# Side-chain changes in a nanobody designed against a Campylobacter bilis protein

Target, a DUF1828 domain-containing protein (possibly a single domain of it): MFICTKKDDCIKLSDGSETLRMLSLRGLDFDSEERLKDLQAIFYDFNIQKQNDDLFIFCKENELQARQANLIQAFVSINTI

Starting nanobody: QVQLQESGGGSVQAGGSLKLSCAASGRTDNIFNMGWFRQAPGQDREFVATIDPLGDTDYADSVKGRFTISRDNAKNTGYLQMNSLKPEDTAVYYCAALRAGYIRDPRTYDYWGQGTQVTVSS

Co-folded model of the target and the binder:
Amino acid sequence: MFICTKKDDCIKLSDGSETLRMLSLRGLDFDSEERLKDLQAIFYDFNIQKQNDDLFIFCKENELQARQANLIQAFVSINTI
Amino acid sequence: QVQLQESGGGSVQAGGSLKLSCAASGRTDNIFNMGWFRQAPGQDREFVATIDPLGDTDYADSVKGRFTISRDNAKNTGYLQMNSLKPEDTAVYYCAALRAGYIRDPRTYDYWGQGTQVTVSS
């Protein structure tokens, strides 16, 4: 489930910090240079931004369904690191 | 694909104010966050502030309450209003744009301006 915030014609979709929190519960951290590079590659592929543990993207309203599908794919990729 | 140009730097006495501007050109539909970083001599580039397309902001603790970041999406221009300036704010200020990555980490920003000098004398 995504947290959806809209202002004007821009939408922000967030995972509510769930993806990285769940990895942390599995004992995976993001401090190593190798893991940061793996995450950054996924972030580039899916236009993901990170603030603390929050992962999010921005899109226009007419892109919303496609971007939600892309986020699901991105979270799968992150969980397989 | 994106070019950033800063303006508005200069010299000011402590307690004074300056407003920096960052004009973006090129393929700006791929710009999501606009940010400001600064670098003093002999130091690493330091996060100052960032603003997302919805207008939500994040500030370094050292500038909260004194600096205000804003953006005009129609003009593809960001602004940094700097008030109550202190000598420790002296640095080259860089505008940057992020498509993807960590919003406070300069290493993940894709596009950078050339920098504008801000000097605050006591």

The site on the target comprised helical residues Q40, F43 and Y44, loop residues N47 and I48, and strand residues T5, K6, K7, C10, K12, Q49, K50, Q51, F56 and F58. Both chains are numbered sequentially, without an antibody numbering scheme. All structures, and all gains, losses or ties in binding, were computed rather than measured. Each candidate changed the binder in the best design so far and was compared with that design.

## 1. R99->K/G101->Y

In CDR3, R99 lay against target Y44 and hydrogen-bonded to its backbone and to N47, while G101 paired backbone to backbone with target I48 and K50. The candidate was predicted to bind worse and was dropped. K99 kept only packing contacts, Y101 traded the backbone pairing for target Q40 and F43, and binder D52 lost its salt bridge to target K12. A tyrosine may not fit where the backbones meet.

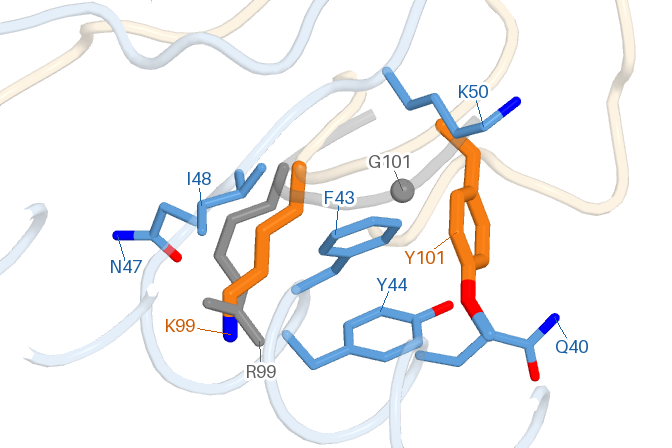
G101->Y and R99->K near target Q40, F43, Y44, N47, I48 and K50, with old side chains gray, new ones orange and target residues blue. Each close-up shows one of several predicted models, with close polar atoms joined by dashes; the description keeps to bonds found in a majority of the models.

## 2. F32->V/D52->Y

F32 in CDR1 grazed target Q49; D52 in CDR2 formed a salt bridge with target K12 and rested on F58. These changes were expected to hurt and were not kept. V32 contacted target Q49 and F58, and Y52 met F56 and F58 and hydrogen-bonded to Q51. The new contacts perhaps could not replace the charge pair.

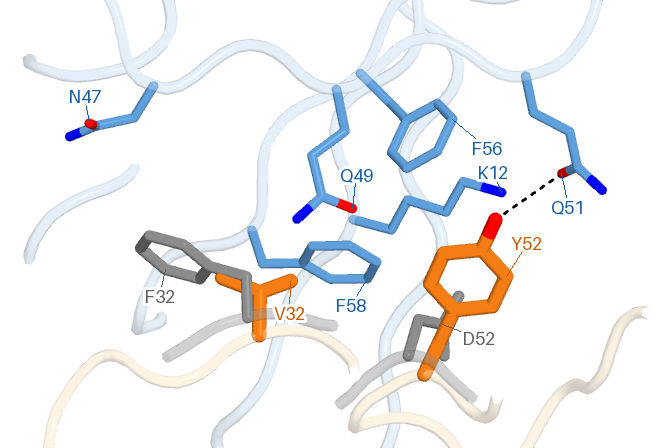
D52->Y and F32->V near target K12, Q49, Q51, F56 and F58.

## 3. A100->G/T108->N

In CDR3, A100 nestled against target F43, Y44 and N47, its backbone hydrogen-bonding to Q40, which T108 also touched. Predicted binding worsened, and the pair was discarded. Both replacements made only faint contact, and the D52 salt bridge disappeared. Removing alanine's methyl group may have loosened the loop, although neither change was tested alone.

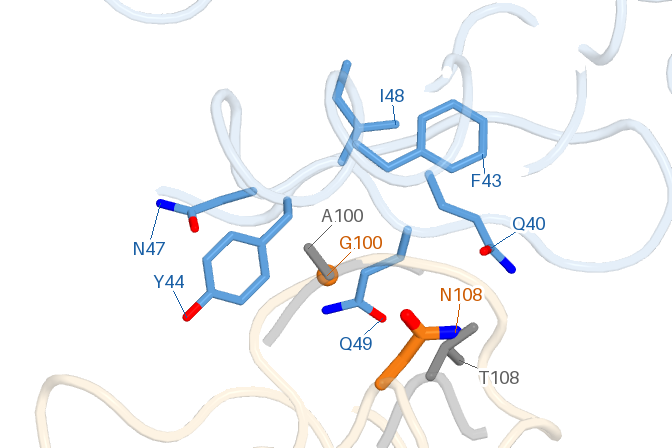
A100->G and T108->N near target Q40, F43, Y44 and N47.

## 4. P53->A/L98->F

P53 in CDR2 leaned on target F58, and L98 in CDR3 on target Q49. This candidate was set aside, as it was predicted to bind worse. A53 hardly reached target C10 and F58, while F98 retained Q49. Thinner nonpolar packing at position 53 was one possible cause.

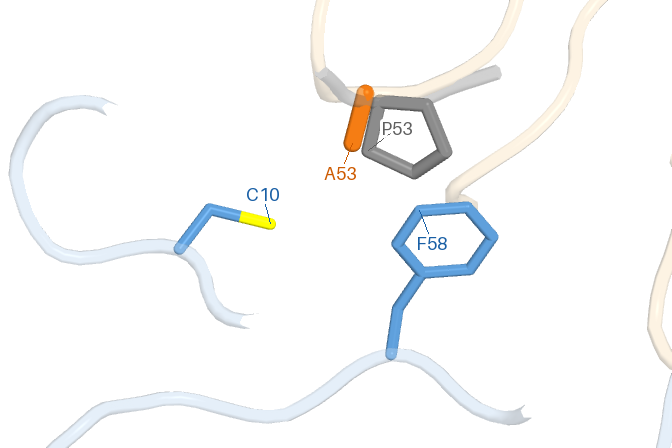
P53->A near target C10 and F58.

## 5. D52->R/I103->Y

D52 paired with target K12; I103 in CDR3 hydrogen-bonded backbone to backbone with target K50 and lay against Q51. The changes were expected to hurt greatly and were rejected. The complex could not be modelled reliably. Arginine might repel K12, and tyrosine might crowd the paired backbones.

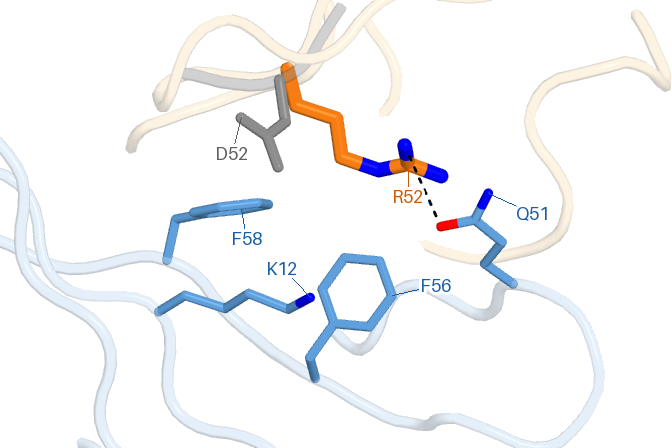
D52->R near target K12, Q51, F56 and F58.

## 6. D52->R/D110->M

The change to D52, the partner of target K12, was combined with one at CDR3 residue D110, which skimmed target Y44. Far worse binding was predicted, leaving the starting design in place. Again no dependable arrangement emerged. The shared arginine suggested charge repulsion, without isolating it.

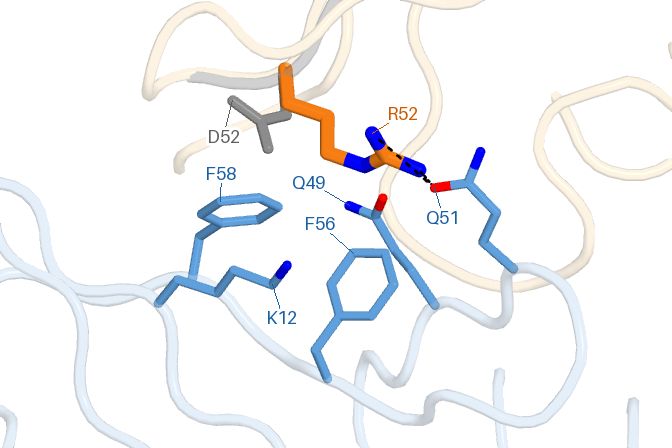
D52->R near target K12, Q49, Q51, F56 and F58.

## 7. F32->Y/P53->I

F32 had only marginal contact with target Q49, and P53 sat against target F58. The candidate was predicted to bind better and became the best design so far. Y32 reached F58, and I53 covered both F58 and target C10. Binder L98 gained a backbone hydrogen bond to Q49, although binder L54 lost packing with target K7 and C10. Fuller coverage of this nonpolar patch probably helped, but the credit belonged to the pair.

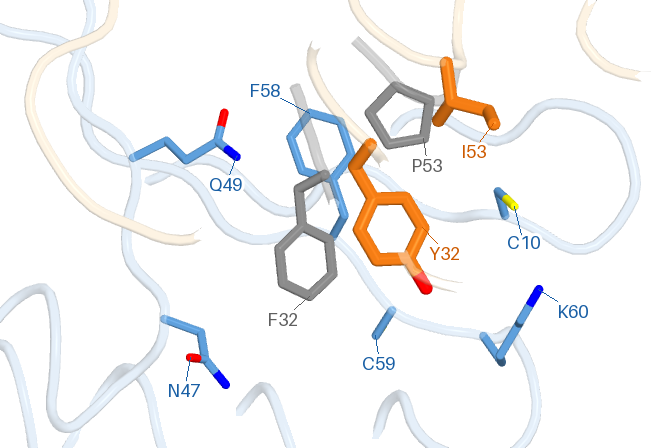
P53->I and F32->Y near target C10, Q49 and F58.

## 8. Y102->A

Y102 in CDR3 lay against target L36, Q40, F43 and K50. Shortening it was expected to help, and the change was carried forward with Y32 and I53. A102 merely brushed K50, so the contacts did not explain the gain. The ring may have imposed strain between the backbone-paired residues 101 and 103.

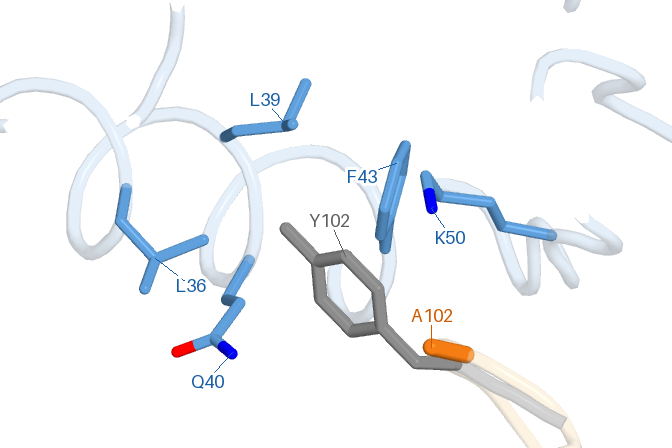
Y102->A near target L36, Q40, F43 and K50.

## 9. D52->L

D52 still bridged to target K12 and touched F58. With leucine there, the design was predicted to bind worse, so aspartate stayed. L52 contacted target F56 and F58, but the salt bridge was gone and binder I53, L54 and L98 each lost an interaction. This single change suggested that the negative charge mattered more than added hydrophobic surface.

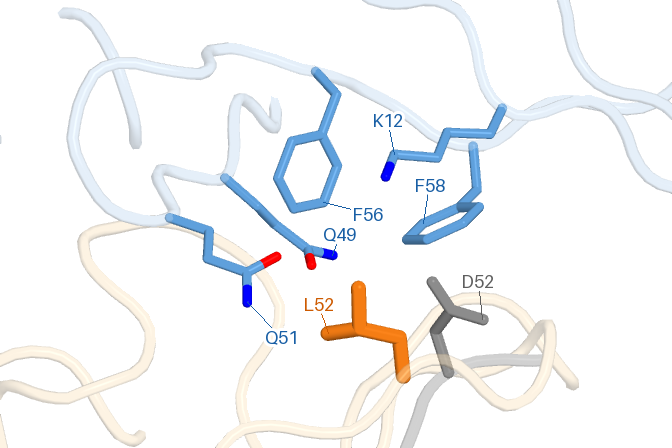
D52->L near target K12, F56 and F58.

## 10. Y32->V/I103->D

Y32 rested on target F58, while I103 paired with the target K50 backbone and touched Q51. The pair was expected to hurt severely and was abandoned. No trustworthy binding geometry was obtained. Aspartate, which is costly to bury and disfavors extended strands, may have upset the pairing, though V32 could have contributed.

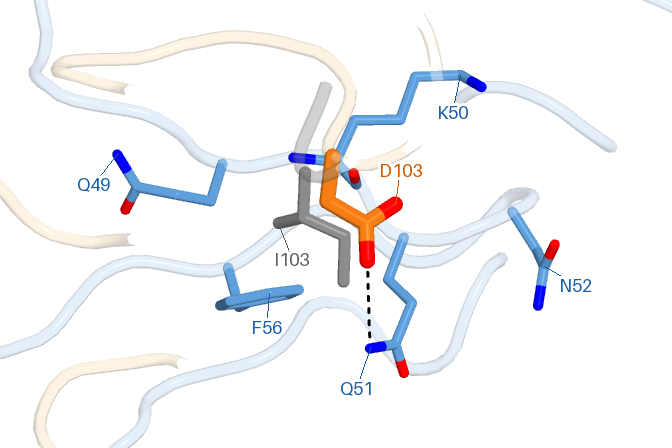
I103->D near target Q49, K50, Q51 and F56.

## 11. D58->Q/G101->Q

Binder D58 in CDR2 lightly touched target Q51, and G101 hydrogen-bonded to the backbones of target I48 and K50. Predicted to bind much worse, this candidate was not retained. Its placement on the target was uncertain. As in candidate 1, a side chain at position 101 may have obstructed close backbone approach.

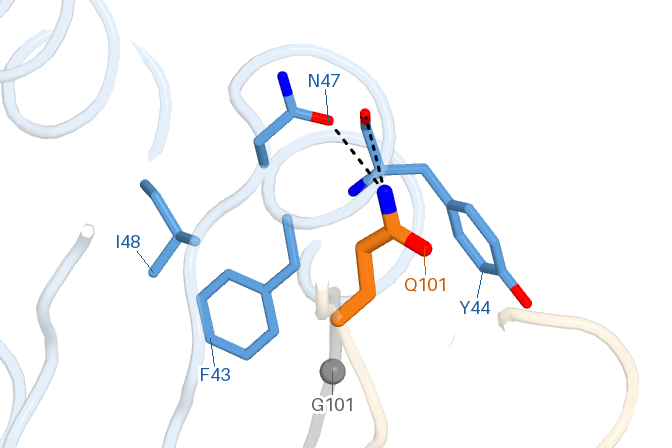
G101->Q near target F43, Y44, N47 and I48.

## 12. L98->I/R99->Y

L98 lay against target Q49 and bonded to it through its backbone; R99 hydrogen-bonded to target Y44 and N47. Predicted binding was about the same, and the best design so far stood. I98 preserved the backbone bond, whereas Y99 only grazed N47 and Q49. The arginine's hydrogen bonds thus appeared dispensable, at least alongside I98.

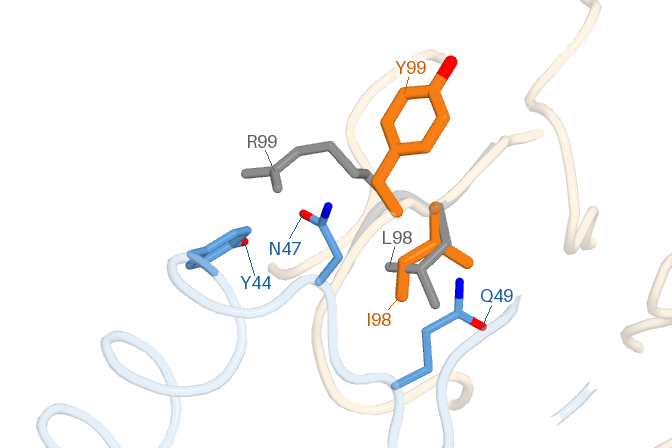
R99->Y and L98->I near target Y44, N47 and Q49.

## 13. Y32->N

Y32 contacted target F58. Asparagine was expected neither to help nor to hurt appreciably, and was not adopted. N32 also reached F58, suggesting that this position did not require an aromatic ring.

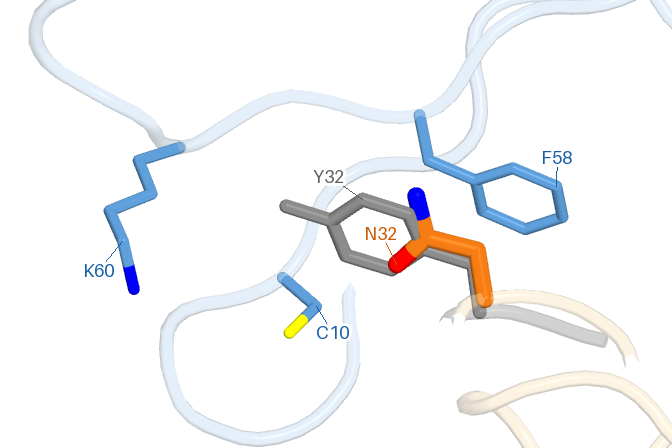
Y32->N near target C10, F58 and K60.

## 14. L98->K

L98 engaged target Q49 through both packing and a backbone hydrogen bond. Lysine was predicted to make binding far worse and was rejected. K98 scarcely contacted Q49, and the hydrogen bond vanished. A flexible, charged side chain probably seated the loop less well than leucine or isoleucine.

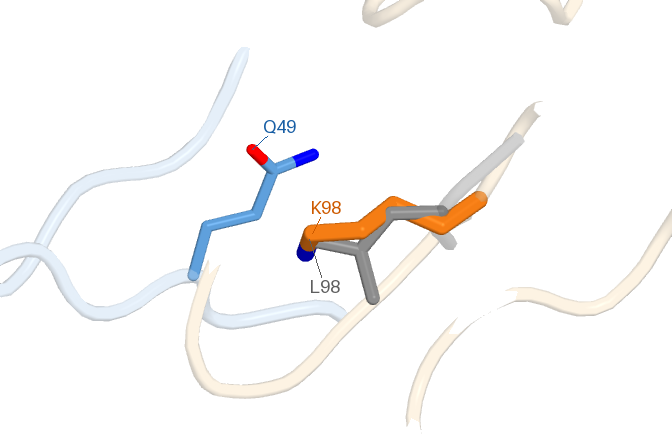
L98->K near target Q49.

## 15. I103->F

I103 lay against target Q51, its backbone bonded to target K50. The change was expected to hurt markedly, so isoleucine remained. F103 kept the backbone bond and spread over target Q49, Q51 and F56. Despite further new contacts elsewhere, binder N33 and L98 lost their hydrogen bonds to Q49, suggesting that the ring disturbed that network.

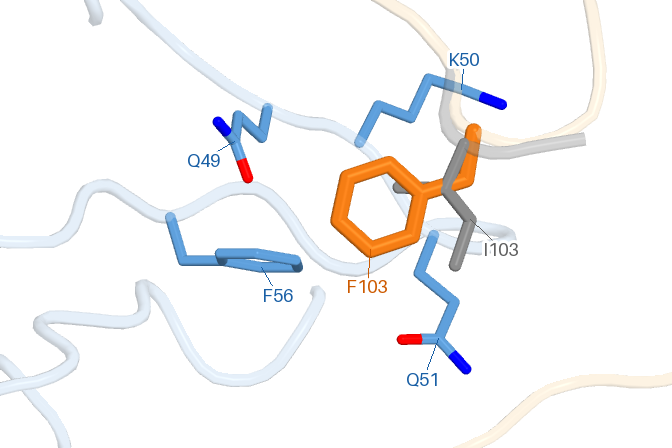
I103->F near target Q49, K50, Q51 and F56.

## 16. Y32->N/A102->Y

Y32 touched target F58, and A102 only just reached target K50. The candidate was predicted to bind worse and was discarded. N32 kept F58, Y102 regained target L36, F43 and K50, and binder A100 and T108 gained contacts with target Q40. Because Y32->N alone had been neutral, the restored tyrosine was the likely cause, consistent with candidate 8.

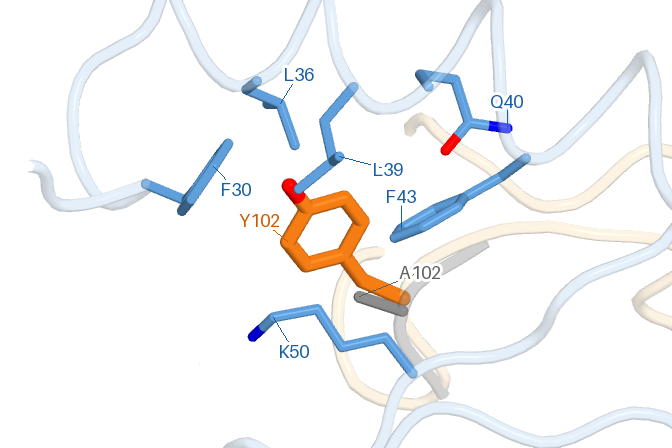
A102->Y near target L36, Q40, F43 and K50.

## Final design and requirements of the target

The best design overall was candidate 8, carrying F32->Y/P53->I/Y102->A. It was predicted to bind far better than the starting nanobody, with moderate confidence in the modelled interface.

Final sequence: QVQLQESGGGSVQAGGSLKLSCAASGRTDNIYNMGWFRQAPGQDREFVATIDILGDTDYADSVKGRFTISRDNAKNTGYLQMNSLKPEDTAVYYCAALRAGAIRDPRTYDYWGQGTQVTVSS

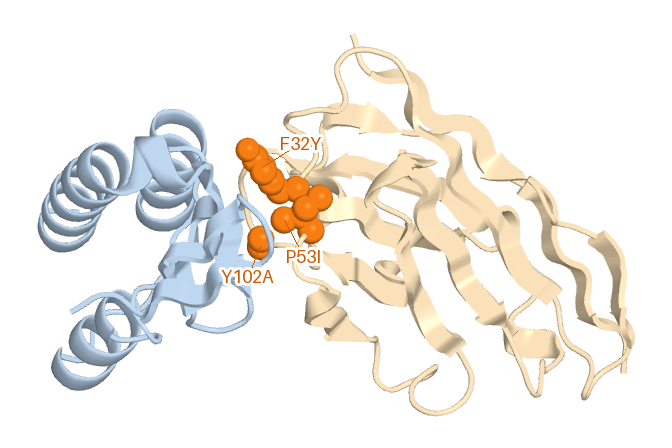
The whole final complex, with the target pale blue, the binder pale orange and side chains differing from the start as orange spheres.

The predictions favored a CDR3 paired with the backbone of target I48 and K50, using glycine at binder position 101, a small residue at 102 and isoleucine at 103. Beside it, they favored alanine at 100 against target Y44 and N47, and a branched aliphatic residue at 98 that, with binder N33, maintained hydrogen bonds to target Q49. The evidence for G101 and A100 came only from paired changes.

In CDR2, they favored aspartate at 52 facing target K12, which binder D56 also bridged in the final model, and nonpolar I53 and L54 over the patch around target F58. Binder positions 32 and 99 appeared more tolerant. The predictions argued against removing the charge at 52, placing lysine at 98 or introducing aromatic bulk at 101 to 103, even where that bulk added contacts.